# Single edits to a nanobody against dynein light chain roadblock-type 2

The target is dynein light chain roadblock-type 2 from Lepeophtheirus salmonis.

Target sequence: MLVEEMEEKFKRIVSHTRNEDVLGGLIIDEEGSVIKSTLDNKLTETYADFIAELVSNARKLFRNLDDDVTFFRYTTKKFNVMIALDKSFLFVVLTSSYLASNVN

Starting nanobody and first template, numbered sequentially like the target: QVQLVESGGGLVQPGGSLRLSCAASGFTIGDAPTNWYRQVPGQGLEWVTSILYDGSTYYADSVKGRFTVSRDNPKSTVSLQMNSLKPEDTGVYYCMAVLNVARLDKHWGQGTQVTVSS

Co-folded model of the target and the binder:
């Protein structure tokens, strides 16, 4: 997959994020190697390792059922995380809920 | 006392250009992810563009090709060049920077008015 094709898919995922503040994202392979990141180094390492392991475990389950995972979305107290799976790459976007009350 | 300050808004004819600036008062933006939003009359707040930690840029479909976001780290400013302006671009433009992503440390400006009128 060419770098330009990866960038366009990433941009499409970002553009489908409605009513959320985009904080950044990354593209990793199934082994957790970082292809591209828009996050700082600490967050990049943390998310790359965690997400690669999470996706690997989820794929193991569904492949045993002759199925496969194409998309994850999960929400924490601070963040929303979207993970799109395309071939051997994981496209990760980090957002937060839109909060109008942050104005002093 | 510490906030972002938008400037550069004004009245312009359709097809014209404006350059908005987002500058920090009392702190620096650095490489912080910075977003531009607009409040269009009769609508909610609409995302316009983002410039992220690595300098990569992202745009809403409605402004792609007409708007360009950029960062000047020495001056601690983020700018939005707005070309080929349309009446539907009218609104109050806000910048928001996330100084610490892990802590979700968001800072908003108070906005600058852009009016595109024939």
């Amino acid at each position: 997959m060419l770098v330009e094709e990866m960038e366009e898919k990433f941009k499409r995922i970002v553009s489908h994020t409605r009513n959320e503040d985009v904080l950044g994202g990354l593209i990793i392979d199934e082994e957790g190697s970082v292809i591209k990141s828009t996050l700082d180094n600490k967050l990049t390492e943390t998310y790359a390792d965690f997400i690669a392991e999470l996706v690997s475990n989820a794929r193991k389950l569904f492949r045993n059922l002759d199925d496969d995972v194409t998309f994850f979305r999960y929400t924490t107290k601070k963040f929303n995380v979207m993970i799109a799976l395309d071939k051997s790459f994981l496209f990760v976007v980090l957002t937060s809920s839109y909060l109008a009350s942050n104005v002093n | 006392q510490v906030q972002l300050v938008e400037s550069g808004g004004g009245l312009v004819q359709p097809g014209g250009s404006l350059r908005l600036s987002c500058a920090a008062s009392g702190f620096t933006i650095g490489d912080a992810p910075t977003n531009w939003y607009r409040q269009v009359p009769g609508q909610g707040l609409e995302w316009v563009t983002s410039i992220l930690y690595d300098g990569s840029t992202y745009y809403a479909d409605s402004v792609k090709g007409r708007f360009t976001v950029s960062r000047d780290n020495p001056k601690s400013t983020v700018s939005l060049q707005m070309n080929s302006l349309k009446p539907e671009d009218t609104g109050v433009y806000y910048c928001m920077a996330v100084l610490n992503v892990a802590r979700l440390d968001k800072h908003w400006g108070q906005g600058t008015q852009v009016t595109v009128s024939s």

All structures and binding outcomes here are computer predictions, not measurements.

1. Asparagine in place of the binder's Leu52, in CDR2, sharply lowers predicted affinity. Leucine rests against the target's Gly24 and Thr38, whereas the variant has no reliable pose. A polar amide is probably a poor substitute for this nonpolar contact.

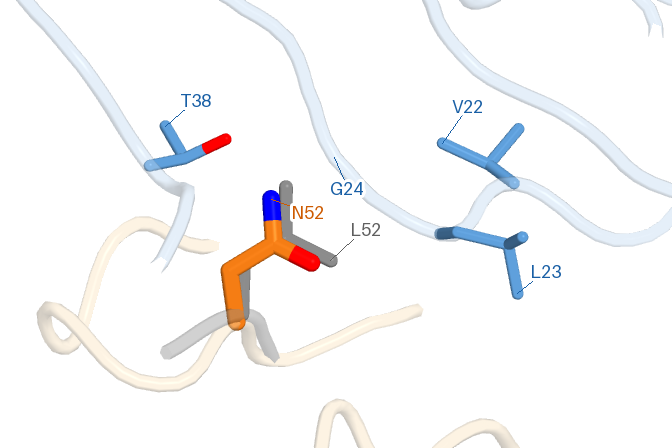
Asparagine in place of Leu52, overlaid on the template's pose near target Gly24 and Thr38, with the old side chain gray, the new one orange and target residues blue. Here and below, any dashes link polar atoms that lie close in one sampled model; the text counts only contacts that most of the models share.

2. The variant with asparagine in place of Tyr53, in CDR2, looks like a better binder than the template in the prediction. Tyrosine lies against the target's Leu39 and Asp40; asparagine instead hydrogen-bonds to the backbone of Thr38, suggesting that a small polar group suits this loop. Binder Asn35 and Tyr37 also gain contacts with target Asp21, although the salt bridge from binder Asp54 to target Lys36 is lost. This candidate becomes the template.

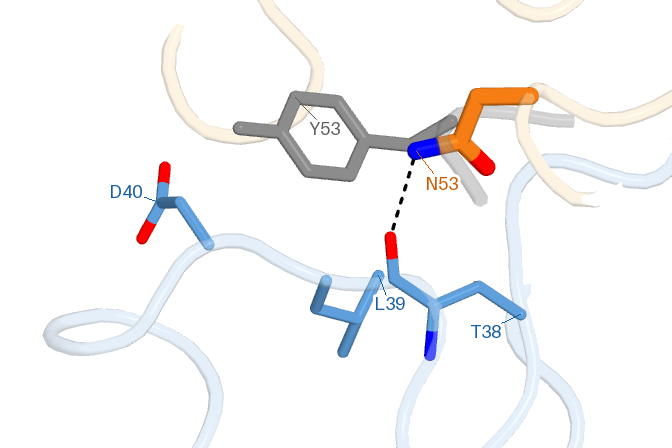
Asparagine in place of Tyr53, with target Thr38, Leu39 and Asp40.

3. With isoleucine in place of Leu52, one would expect tighter binding than with the template. Leucine now touches the target strand at Val22, Leu23 and Gly24. Isoleucine touches only Val22, but the Asp54 salt bridge to target Lys36 returns. Its branching near the backbone may seat CDR2 better while keeping the position nonpolar. The edit is carried forward.

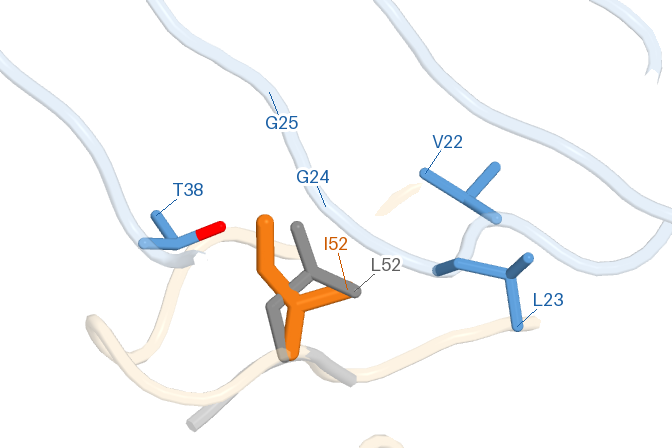
Isoleucine in place of Leu52, with target Val22, Leu23, Gly24 and Thr38.

4. Phenylalanine in place of Ile52 greatly reduces predicted affinity. The ring leaves the target's Val22 for Phe10 and Thr38, and the binder shifts, giving up contacts with target Asp21 and Leu23. The ring is probably too bulky for the original arrangement.

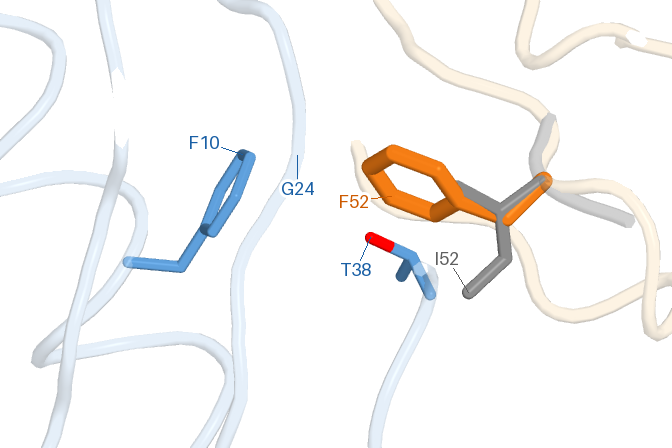
Phenylalanine in place of Ile52, with the old binder overlaid on the new pose near target Phe10 and Thr38.

5. As modelled, the candidate with valine in place of Ile52 looks neither better nor worse than the template. Both side chains touch the target's Val22, so isoleucine's extra carbon appears to add little. The template keeps isoleucine.

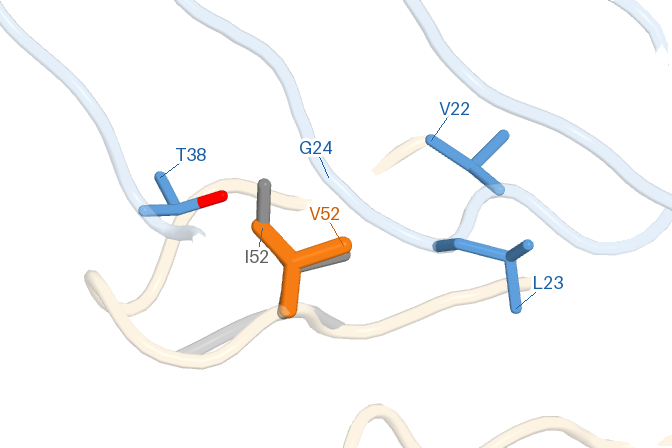
Valine in place of Ile52, with target Val22, Leu23, Gly24 and Thr38.

6. Valine in place of Tyr58, in CDR2, is expected to give weaker binding than the template. Tyrosine spans Phe10, Lys11 and Val14 on a target helix, as well as Val22. Valine reaches only Val14 and Val22. Binder Ile52 picks up target Phe10 and Gly24, but this apparently does not replace the ring's broad coverage.

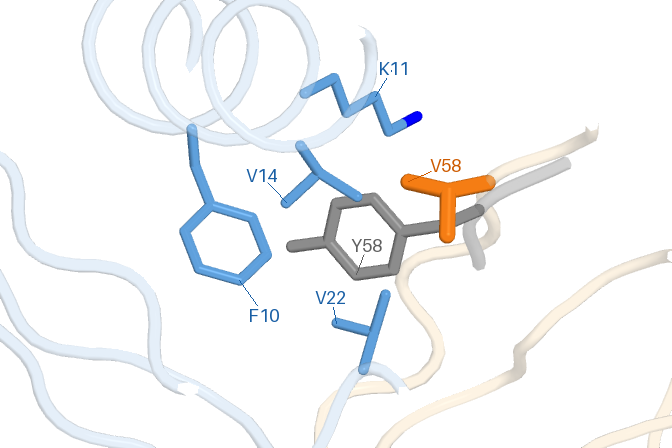
Valine in place of Tyr58, with target Phe10, Lys11, Val14 and Val22.

7. Tyrosine in place of Leu104, in CDR3, causes a large drop in predicted affinity. Leucine sits among the target's Leu23, Lys78, Phe79 and Ser96, and the variant cannot be placed with confidence. The space may be too small for a ring.

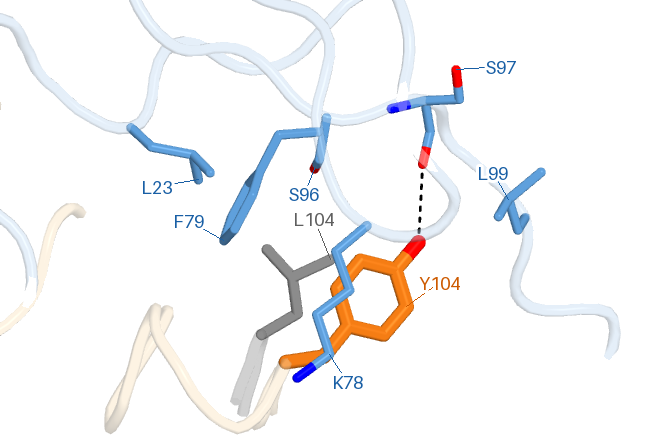
Tyrosine in place of Leu104, with target Leu23, Lys78, Phe79 and Ser96.

8. The variant with isoleucine in place of Ser50, in CDR2, looks like a far poorer binder in the prediction. Serine touches the target's Val22 and hydrogen-bonds to its backbone, while the variant yields no dependable pose. Isoleucine's side chain cannot form that bond and probably crowds the strand.

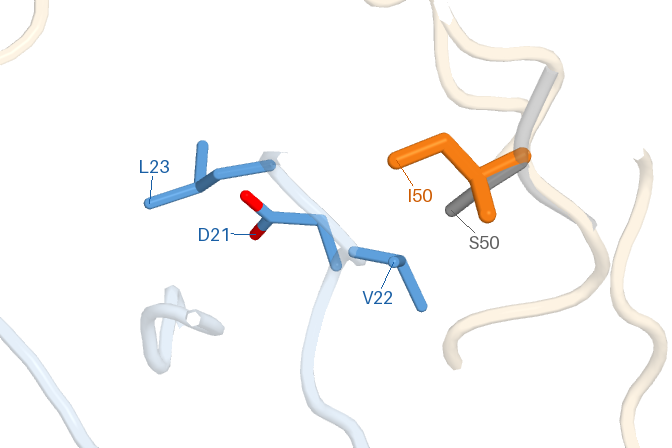
Isoleucine in place of Ser50, overlaid on the template's pose near target Asp21, Val22 and Leu23.

9. With phenylalanine in place of Leu104, one would expect much weaker binding. The pose changes, and the ring leaves leucine's site for a different patch that includes the target's Phe10, Ile27 and Lys36 through Thr38. Binder Tyr37 and Met96 lose contacts with target Asp21. This again suggests that the original site cannot hold a ring, even without tyrosine's hydroxyl.

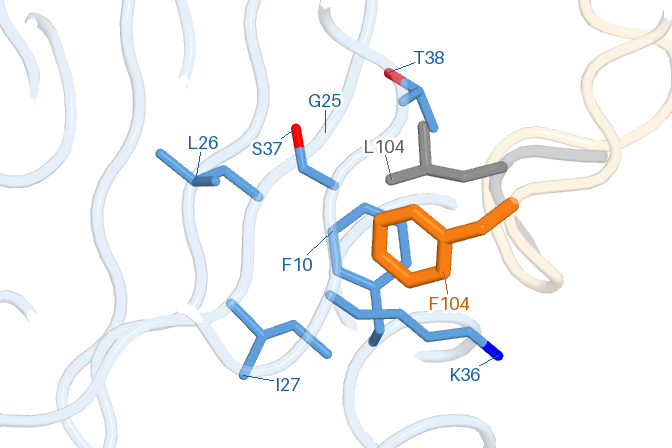
Phenylalanine in place of Leu104, with the old binder overlaid on the new pose near target Phe10, Ile27, Lys36 and Thr38.

10. Threonine in place of Asn35, in CDR1, leaves predicted affinity about unchanged. Asparagine lies against the target's Asp21, while threonine only grazes Asp21 and Val22, and binder Ile52 gains a contact with target Leu23. The asparagine contact seems dispensable or easily offset. The template stays as it is.

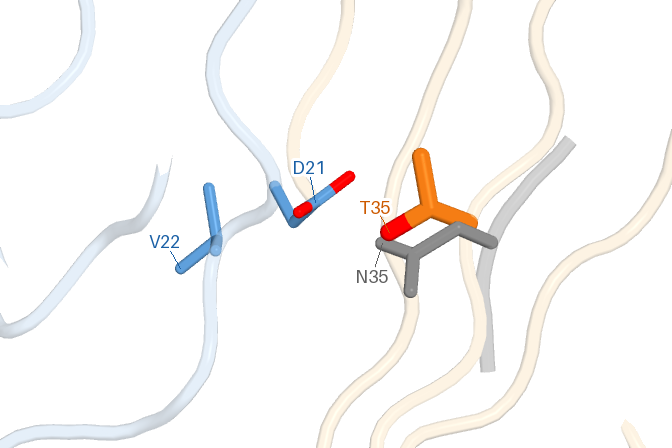
Threonine in place of Asn35, with target Asp21 and Val22.

11. The candidate with tryptophan in place of Leu104 is modelled as a much worse binder than the template. No credible pose replaces leucine's fit against the target's Leu23, Lys78, Phe79 and Ser96, consistent with a size limit here.

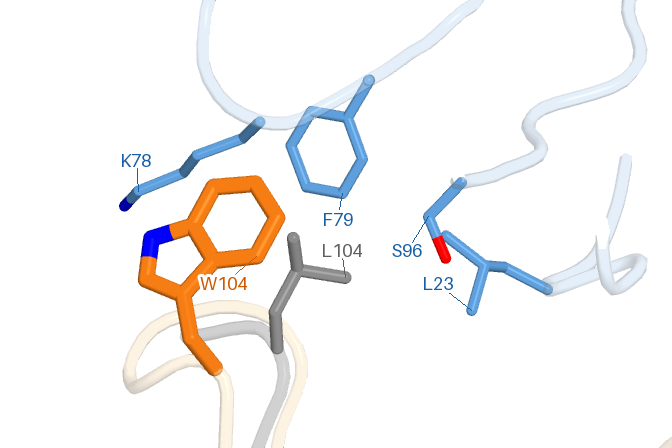
Tryptophan in place of Leu104, overlaid on the template's pose near target Leu23, Lys78, Phe79 and Ser96.

12. Alanine in place of Val101, in CDR3, is expected to make binding far weaker. Valine meets the target's Leu23 and Leu43, whereas alanine only brushes Leu43 and Phe79. A lone methyl group probably leaves this hydrophobic patch poorly covered.

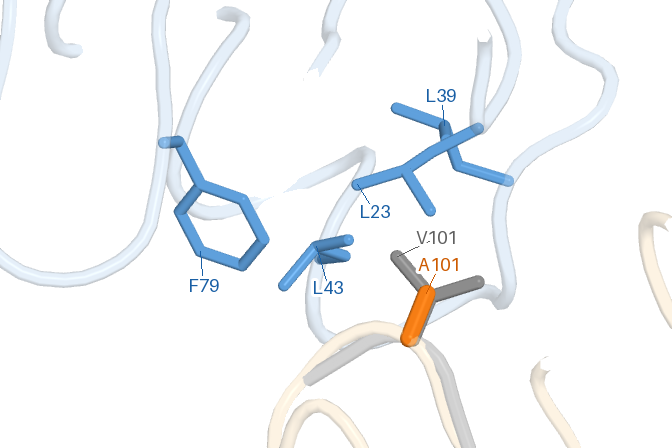
Alanine in place of Val101, with target Leu23, Leu43 and Phe79.

13. Asparagine in place of Ser50 lowers predicted affinity steeply. Like serine, it hydrogen-bonds to the backbone of target Val22, but the binder moves, and its Asn35 and Tyr37 lose contacts with target Asp21 and Tyr98. Together with the isoleucine result, this suggests that the position needs a very small side chain, and that the bond alone is insufficient.

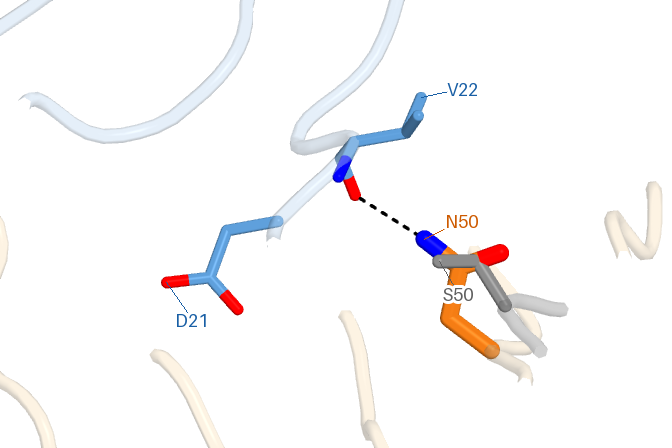
Asparagine in place of Ser50, with target Asp21 and Val22.

14. The variant with asparagine in place of Leu104 looks like a better binder than the template in the prediction. It trades leucine's packing for a hydrogen bond to the backbone of target Lys78. Similar in size to leucine, asparagine may satisfy this loop's polar backbone without crowding it. Binder Ile52 gains target Thr38, while Tyr37 loses its backbone bond to target Asp21 and Val101 loses both leucine contacts, so the contacts explain the gain only in part. This candidate becomes the template.

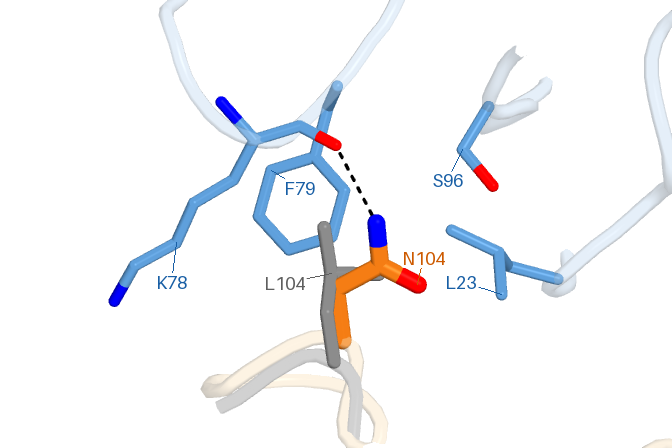
Asparagine in place of Leu104, with target Leu23, Lys78, Phe79 and Ser96.

15. With glutamine in place of Asn104, one would expect far weaker binding than with the template. The longer side chain lies against the target's Lys78 and Phe79 and bonds to Ser96 instead of the Lys78 backbone. Binder Val101 recovers its hydrophobic contacts, but framework residues Leu45 and Trp47 lose their backbone bonds to target Asn19. The amide's reach therefore seems to matter as well as its polarity.

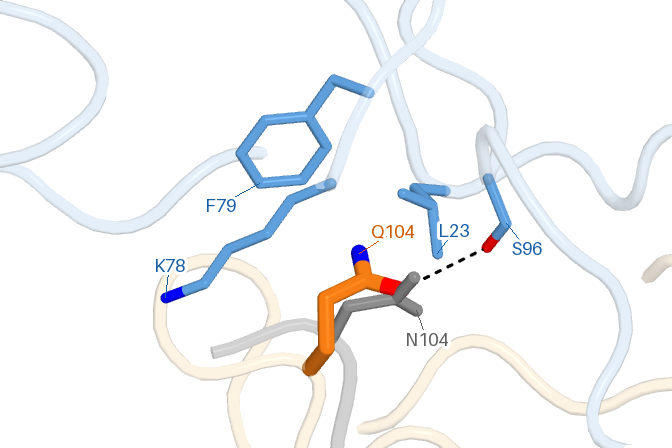
Glutamine in place of Asn104, with target Lys78, Phe79 and Ser96.

16. Tryptophan in place of Ile52 cuts predicted affinity heavily. Isoleucine touches the target's Val22 and Thr38; tryptophan reaches Phe10, Gly25, Thr38 and Phe91 in a displaced pose. Binder Asn35 and Tyr37 lose contacts with target Asp21 and bond to the Val22 backbone. As with phenylalanine, bulk appears to push the binder out of position.

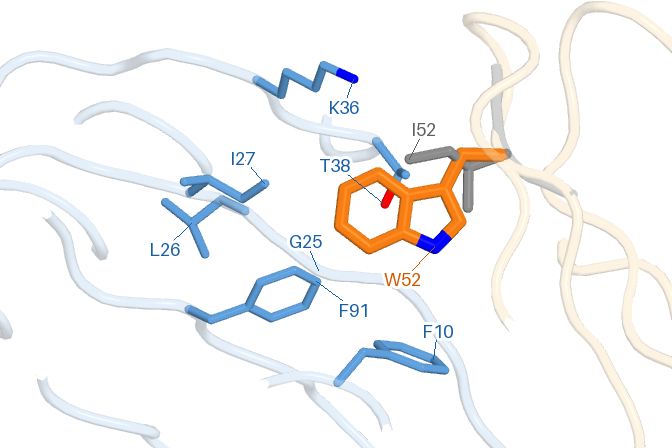
Tryptophan in place of Ile52, with the old binder overlaid on the new pose near target Phe10, Gly25, Thr38 and Phe91.

The best design is candidate 14, which carries isoleucine in place of Leu52, asparagine in place of Tyr53 and asparagine in place of Leu104. It has a confidently modelled interface and is predicted to bind far better than the starting nanobody.

Final sequence: QVQLVESGGGLVQPGGSLRLSCAASGFTIGDAPTNWYRQVPGQGLEWVTSIINDGSTYYADSVKGRFTVSRDNPKSTVSLQMNSLKPEDTGVYYCMAVLNVARNDKHWGQGTQVTVSS

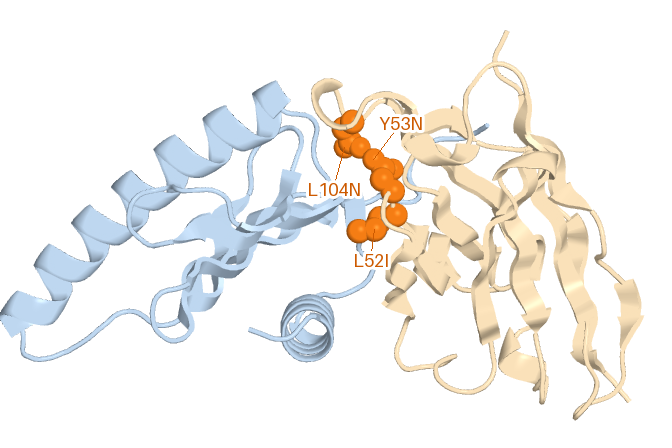
The whole final complex, with the target pale blue, the binder pale orange and the side chains that differ from the start as orange spheres.

The predictions favor a binder that fits closely along the target strand from Asp21 to Leu23. Binder Tyr37 hydrogen-bonds to target Asp21, Lys106 forms a salt bridge with it, and Pro33 and Val98 cover target Leu23. Around this strand, binder Asp54 pairs with target Lys36, and the framework meets target Asn19 and Tyr98. These contacts were not tested by direct edits.

Among the edited binder positions, the predictions favor a small hydrogen-bonding serine at 50 and a compact, branched isoleucine or valine at 52, both against target Val22. They favor tyrosine's broad ring at 58, across the target helix, and a short amide at 104, bonded to the Lys78 backbone. Asparagine is preferred to tyrosine at 53, and valine to alanine at 101, although neither retains its earlier contacts in the final model. Position 35 accepts asparagine or threonine. The changes to avoid are rings at 52 or 104, asparagine at 52, larger side chains at 50, the longer amide at 104, and trimming 58 or 101.